An exposed β-strand poses two chemical problems at once: its backbone offers hydrogen bonds that water already satisfies, and its greasy side chains need a partner of matching shape. This site on a short-chain dehydrogenase reductase 2a-like protein from seed plants presents such a strand, flanked by helices and charged loops.

The target sequence is: MHKHGKLDIMFNNAGVVGTQKGSVAEIDIQDFEQVMNVNVKGVINGIKHAARVMIPNRKGSIISTASIAGIAGGFTPYAYTASKHAVIGLTKNGAAELGKCGIRVNCISPAAIPTDLVLNYVGVNPSPEAKTKLETAIEVVAPLREANLRPEDIAEAALYLASEDSKYVSGHNMVLDGGRSVVLEETAVFGKY

The starting design, a 90-residue minibinder, is: SGKARLRILLDLAGPSVIADVVRDGNNLVVDFFDSDGKLLHRIVVNIETGEVEEKEIGELDSDDEEVQLSYAESLEIVKLIVMALAKKLR

Predicted structure:
């Protein structure tokens, strides 16, 4: 208690994608379990720890990093997709229970960002050229054009959810994906630009 | 200026780290502590210029590669949050 006084924000950012490739018929259950252990158990343990500190204070904001893989599928391994759906579910239960104590619970669901950690995951040595190439590949799948998702955008979302500016936002999944997860491929319904 | 203070708990899939954010004059000073209170890292963001200074002071005591990656990611995102906060304070 006296080491930290009061806790204002809990940020659950840990996560792994796993190594599963190929058909579900060949899925490695141990890899699946490891991803669930890190991405889901890690988040509920973080919520548990934050709740123990925040409930007596009747104040706090808990923010978890989910993914657009938590609301859509077909582009990430089974374990990762399942784990990110679970994080969004844990956010809802946290909001319902901890709201009784004035604690808000939200998550952020970004699309992919071409960072060094992402490049290392896909097996590409980080370089300015490799980042640019990945950025171009990502840009063509989002309805929003002339902009790229950056780590700074996630930080701005986290700051908003942490602050009094979002005092009535709880149970929310803030999606940062340029519309990718909610807009079907456009056919020639609208004008060309 | 009164002393603005913000404490952020970062869960690293097991161990945790506290980021303690304090406004000191024209700077936001961020100290990262392990669960035992050992200082691991310091970030200083100048509010007016946005300049960032960092110093590694200790090491997170973990052999777990995933924990170390999570720690590095958490340092980066907290830095960006504090930079965003600095911009709002201008």
């Amino acid at each position: 208690m006296h080491k930290h006084g009061k806790l204002d924000i809990m940020f659950n950012n840990a996560g792994v994608v796993g190594t599963q490739k190929g058909s579900v018929a060949e899925i490695d259950i141990q890899d699946f379990e490891q991803v669930m252990n890190v991405n889901v158990k890690g988040v509920i343990n973080g919520i548990k720890h934050a709740a123990r500190v925040m409930i007596p204070n009747r104040k706090g904001s808990i923010i978890s990093t989910a993914s657009i893989a938590g609301i859509a599928g077909g582009f990430t391994p089974y374990a990762y997709t399942a784990s990110k759906h679970a994080v969004i579910g844990l956010t809802k239960n946290g909001a319902a229970e901890l709201g009784k104590c004035g604690i808000r619970v939200n998550c952020i669901s970004p699309a992919a960002i071409p960072t060094d950690l992402v490049l290392n995951y896909v097996g590409v040595n980080p370089s300015p050229e490799a980042k640019t190439k990945l950025e171009t590949a990502i840009e063509v799948v989002a309805p929003l054009r002339e902009a790229n998702l950056r780590p700074e955008d996630i930080a701005e979302a986290a700051l908003y959810l942490a602050s009094e500016d979002s005092k009535y936002v709880s149970g929310h999944n803030m999606v940062l994906d340029g519309g990718r997860s909610v807009v079907l491929e456009e056919t020639a319904v609208f004008g060309k630009y | 200026s009164g002393k603005a203070r913000l404490r952020i708990l970062l869960d690293l899939a097991g161990p945790s780290v506290i980021a303690d954010v304090v406004r000191d004059g024209n700077n936001l000073v961020v100290d990262f502590f392990d669960s035992d209170g050992k200082l691991l890292h310091r970030i200083v963001v100048n509010i007016e210029t946005g300049e960032v200074e960092e110093k590694e002071i200790g090491e997170l005591d973990s052999d777990d590669e995933e924990v170390q990656l999570s720690y590095a990611e958490s340092l980066e995102i907290v830095k960006l949050i504090v930079m965003a906060l600095a911009k709002k304070l201008r």

The binder's first strand pairs with the target strand around I9 and F11, while its helix lies against the target helix that carries P151 and L159. Every structure and binding effect here is computed, and none is measured. Each variant is built on the template, meaning the best design so far.

## Variant 1: S16→F and I77→F

S16, on the binder's second strand, has no lasting target contact, while I77 on its helix touches target F11. If we introduce S16→F and I77→F, we see tighter predicted binding, and both mutations enter the template.

F77 keeps target F11 and also reaches I154, A155 and A158, and binder D11 trades its contacts with target M10 and G46 for a backbone hydrogen bond to F11. F16 has no consistent partner in this model. The ring at 77 plausibly fills space between the target's strand and helix, though the two mutations are not separated.

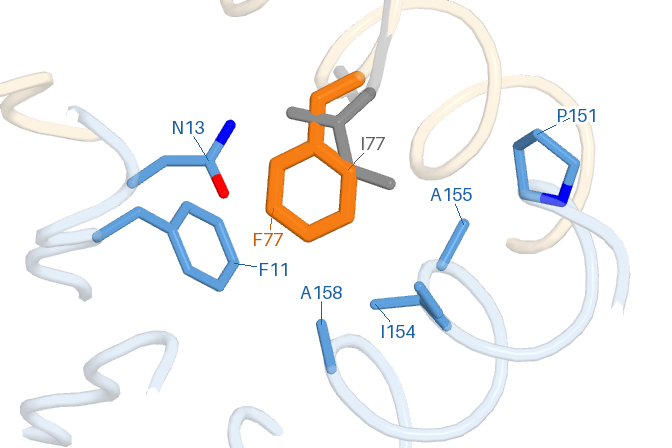
I77→F, with the old side chain gray, the new one orange, and target residues including F11, I154, A155 and A158 blue. Dashes in these pictures mark polar contacts in a single prediction; some don't hold up in repeat predictions, and the text doesn't count them.

## Variant 2: L9→K

L9, on the binder's first strand, rests against target L7 and M10 and shares backbone hydrogen bonds with I9 and F11. Under L9→K, predicted affinity falls, so the template stays.

K9 retains only the M10 contact, and the binder shifts, bringing its E73 against target T115, D116 and L117. A charge in this greasy spot probably unsettles the strand pairing.

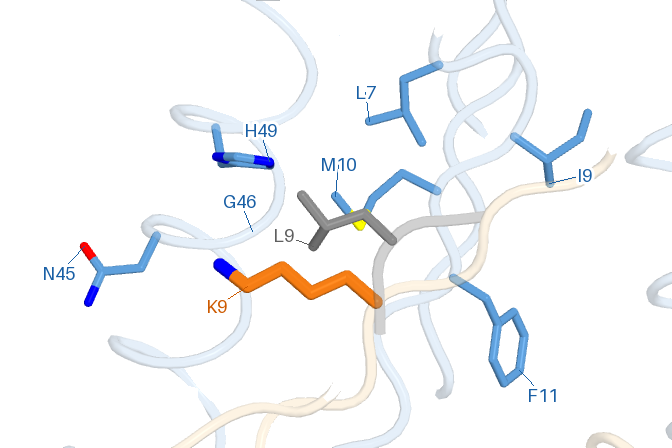
L9→K beside target L7, I9, M10 and F11.

## Variant 3: E73→L

E73, on the binder helix, only grazes target N13 and L117. Next to the template, the E73→L variant is predicted to bind about equally well, and it is not kept. L73 finds no regular partner, which suggests that a greasy side chain has little to cover here.

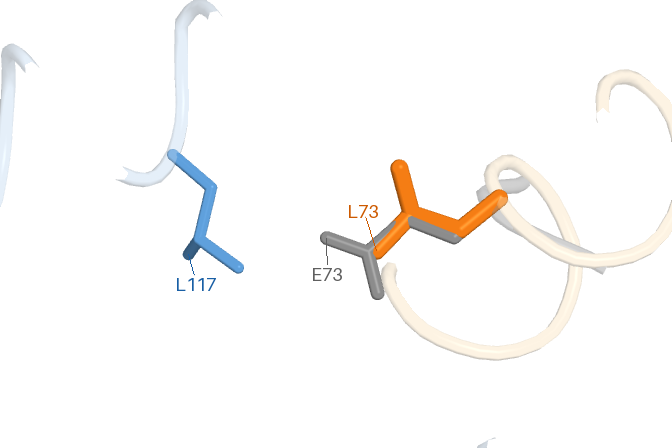
E73→L near target L117.

## Variant 4: I81→F

I81, on the binder helix, touches target F11, A155 and A158. After I81→F, the binder shows a computed gain in affinity and becomes the template.

F81 meets target I9, A158, L159 and A162. The small alanines probably leave a hollow that the ring fills better than isoleucine does.

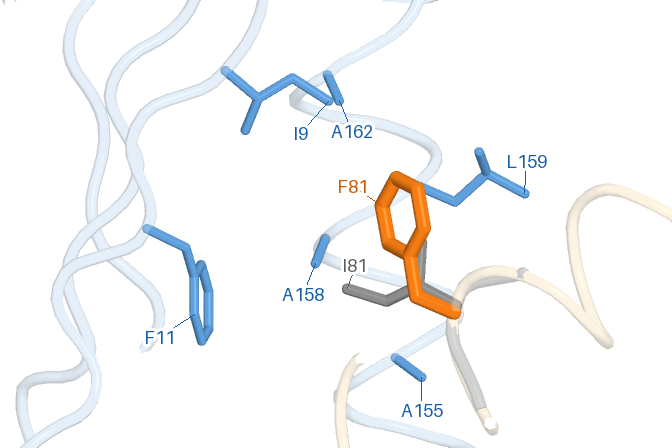
I81→F among target I9, F11, A155, A158, L159 and A162.

## Variant 5: L9→M and F33→Q

Binder L9 contacts target L7, M10 and H49, while F33, on the third strand, has no stable target contact. We can expect L9→M with F33→Q to make binding neither stronger nor weaker, and the template is unchanged.

M9 preserves the backbone pairing and touches target M10 and V53, and binder R7 gains a salt bridge to target D8. Methionine seems an adequate nonpolar stand-in for leucine.

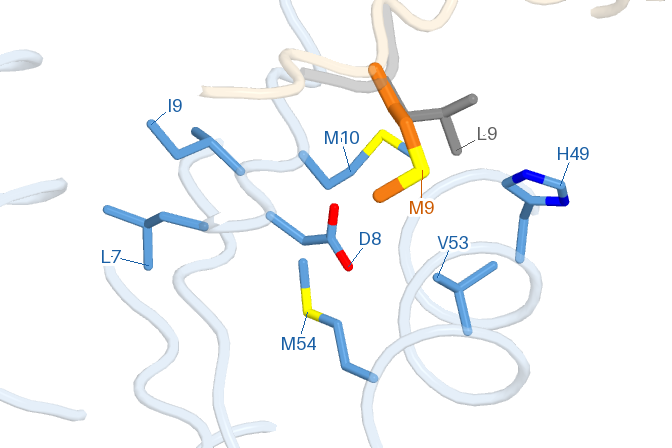
L9→M with target L7, M10, H49 and V53.

## Variant 6: L6→F and S70→E

On the binder's first strand, L6 lies against target D8 and I9; on its helix, S70 brushes target A14. With L6→F and S70→E, the modelled binder holds on much as the template does, and neither is retained.

F6 touches only I9, while E70 contacts A14 and hydrogen-bonds to the backbone of target G15. That bond may simply replace one with water.

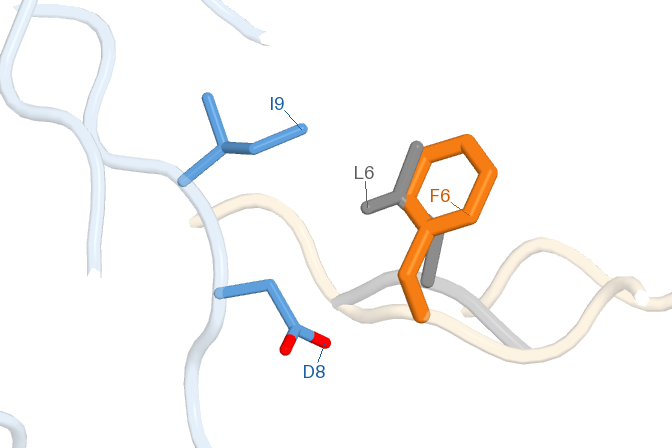
L6→F beside target D8 and I9.

## Variant 7: L10→F and K88→G

Binder strand residue L10 touches target F11, and helix residue K88 forms a salt bridge with target D165. Introducing L10→F and K88→G gives looser predicted binding, so the template stands.

F10 still meets F11, but the salt bridge disappears, as does the backbone bond from binder D11 to target F11. Either loss could matter, as could glycine's tendency to loosen a helix.

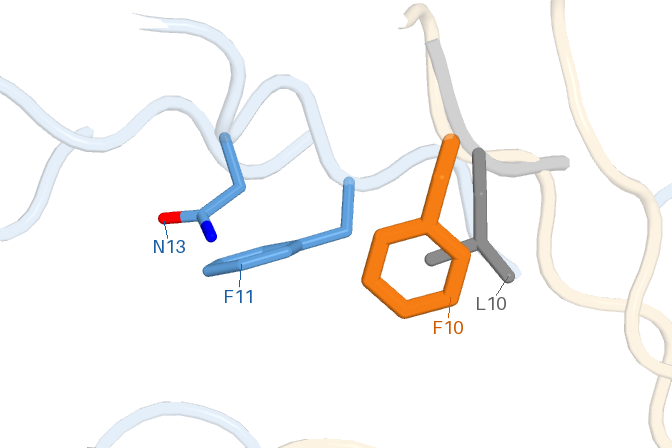
L10→F near target F11 and N13.

## Variant 8: R5→L and K87→R

R5, in a binder loop, skims target D8, and K87 on the helix has no persistent target contact. Under R5→L and K87→R, computed affinity hardly moves, and neither is carried forward.

L5 remains at the fringe of D8, while R87 forms a salt bridge with target E156. An exposed charge pair may barely repay the cost of shedding water.

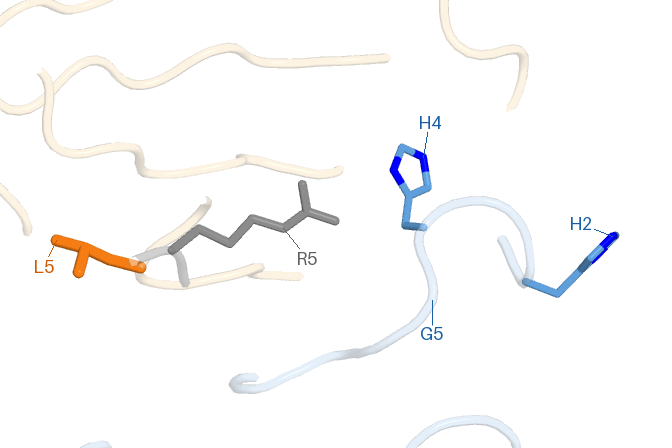
R5→L near target H2, H4 and G5.

## Variant 9: I8→Y and L9→M

On the binder's pairing strand, I8 touches target I9, and L9 touches target L7, M10 and H49. Compared with the template, the I8→Y and L9→M variant is predicted to bind worse, and it is set aside.

The binder moves, putting Y8 against target F11 and M9 against M10 and N45. Backbone bonds from binder position 9 to target I9, and from binder D11 to target F11, are lost. Since variant 5 tolerates M9, the bulky tyrosine is the likelier cause, although it is not tested alone.

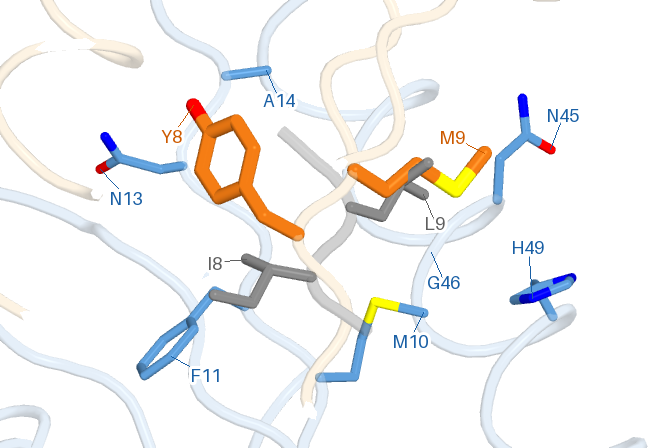
I8→Y and L9→M near target M10, F11 and N45, with the old binder overlaid on the new pose.

## Variant 10: L80→I

L80, on the binder helix, leans on target P151 and E152. After L80→I, the model shows a loss in affinity, so leucine stays.

I80 keeps E152 but exchanges P151 for A155. The two side chains are the same size, so shape is the likely issue: isoleucine branches nearer the backbone and suits helices less well.

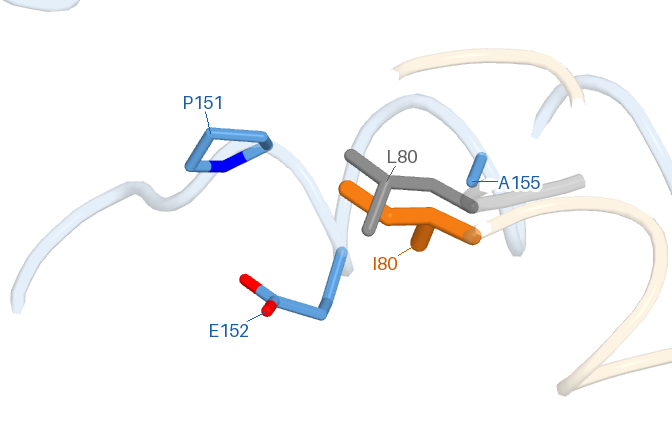
L80→I against target P151, E152 and A155.

## Variant 11: R5→D and V78→L

Binder R5 has only a glancing contact with target D8, and V78 on the helix has no regular target partner. There is reason to expect stronger binding from R5→D with V78→L, and both join the template.

L78 reaches target F11, and the backbone of D5 hydrogen-bonds to target K6, though binder F77 loses target A155. Longer reach at 78 could help, as could a negative charge near K6; their shares are unknown.

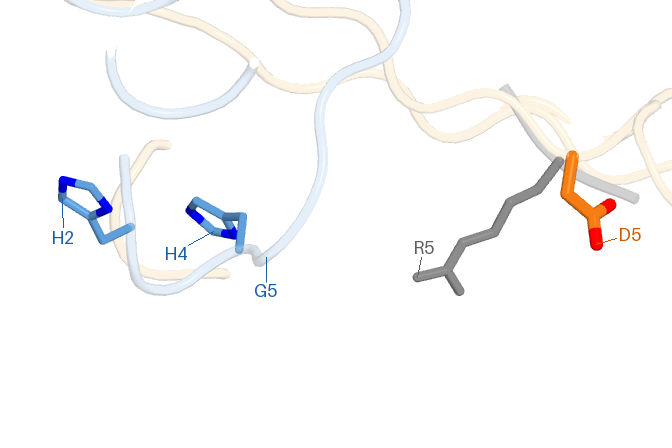
R5→D near target H2, H4 and G5.

## Variant 12: I8→A and F16→D

In the current template, binder I8 touches target I9 and F11, and binder F16 now covers target M10, G46 and H49. With I8→A and F16→D, predicted binding is far looser, and both are discarded.

A8 keeps only F11, D16 loses its hold on the target, and the bond from binder D5 to target K6 vanishes. Stripping nonpolar cover from both faces of the target strand probably explains the large drop.

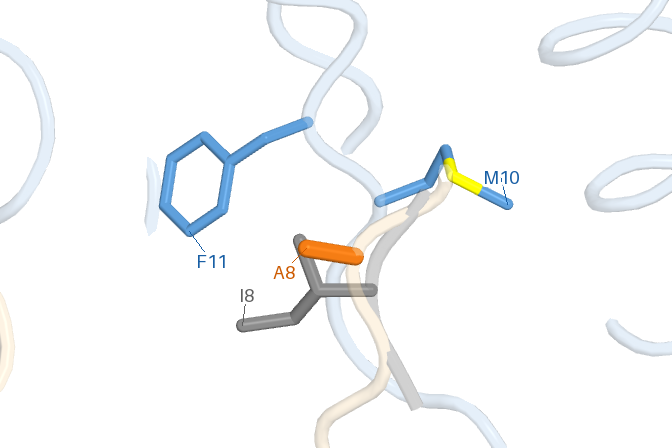
I8→A near target M10 and F11, with the old binder overlaid on the new pose.

## Variant 13: L9→M and F77→Y

Binder L9 sits against target L7 and M10, and binder F77 against target F11 and A158. If we introduce L9→M and F77→Y, predicted binding holds steady, and the template remains.

M9 reproduces leucine's contacts and backbone bonds. Y77 keeps F11 and swaps A158 for target N13, whose polar side chain may accommodate the hydroxyl.

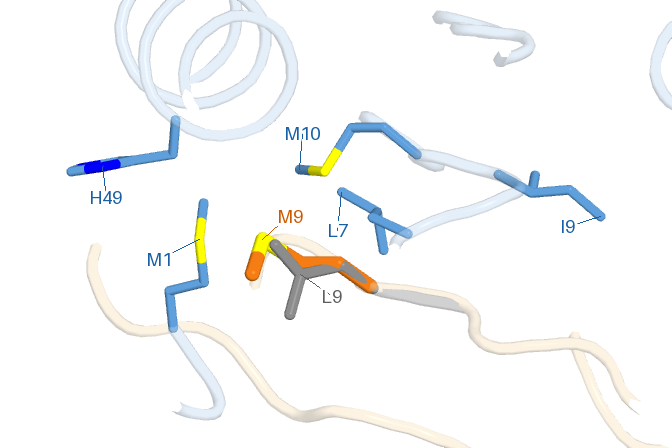
L9→M among target L7, I9, M10 and H49.

## Variant 14: I8→T and K88→R

Binder I8 contacts target I9 and F11, while binder K88 pairs with target D165. Under I8→T and K88→R, computed affinity drops sharply, and neither is kept.

R88 preserves the salt bridge and adds target L159, but T8 has no lasting contact. The binder shifts, with its E66 reaching target V17, G18 and L117. Although the mutations are not separated, a smaller, polar residue at 8 looks the more probable cause.

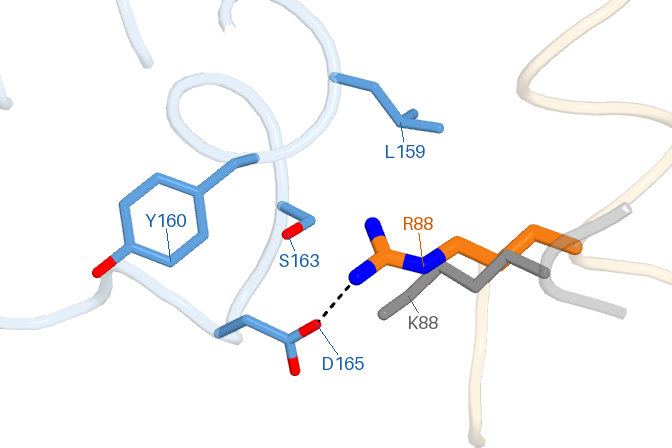
K88→R near target L159, Y160, S163 and D165.

## Variant 15: S35→A and E66→M

S35, in a binder loop, just reaches target K3, and E66 on the helix grazes target V16. Next to the template, the S35→A and E66→M variant is predicted to bind about as well, and it is not adopted.

A35 brushes target M1, and M66 settles against V16. The contacts do not explain why this added packing brings no gain.

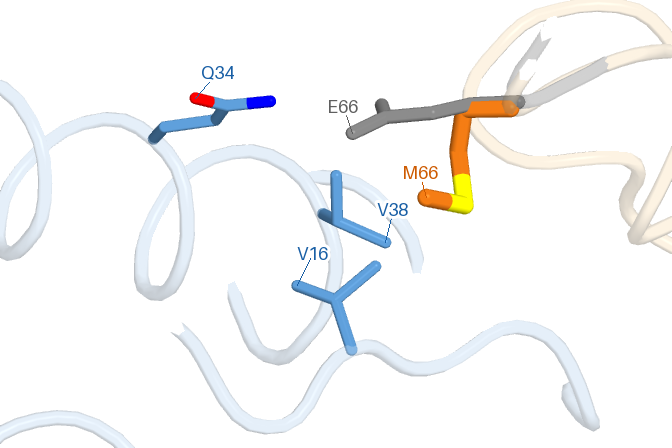
E66→M near target V16, Q34 and V38.

## What this target wants

The best design is variant 11, which carries R5→D, S16→F, I77→F, V78→L and I81→F. It is predicted to bind far better than the start, and its interface is modelled with confidence.

Its sequence is: SGKADLRILLDLAGPFVIADVVRDGNNLVVDFFDSDGKLLHRIVVNIETGEVEEKEIGELDSDDEEVQLSYAESLEFLKLFVMALAKKLR

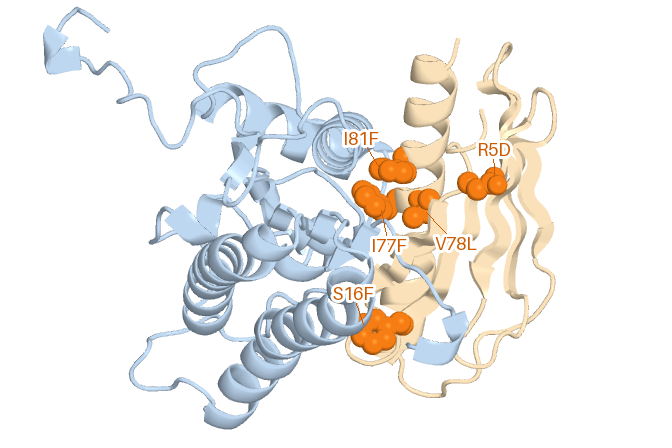
The final complex, with the target pale blue, the binder pale orange, and side chains that differ from the start as orange spheres.

The predictions favor a binder strand whose positions 7, 9 and 11 pair with the target backbone from D8 to F11. They favor isoleucine at binder position 8, leucine or methionine at 9, and phenylalanine at 16 over target M10, G46 and H49.

On the binder helix, they favor large nonpolar side chains facing target I9, F11 and the neighboring helix: phenylalanine at 81, leucine at 80, an aromatic ring at 77 and leucine at 78. At the rim, the best design has D5 beside target K6 and K88 opposite target D165. Of these preferences, only those at 9, 80 and 81 have support from single mutations.

Added peripheral contacts from binder positions 66, 70 and 87 bring no clear computed benefit. The predictions argue against lysine at 9 and isoleucine at 80 and, on the less direct evidence of paired mutations, against a small, polar or bulky replacement at 8, aspartate at 16, and phenylalanine at 10 combined with glycine at 88.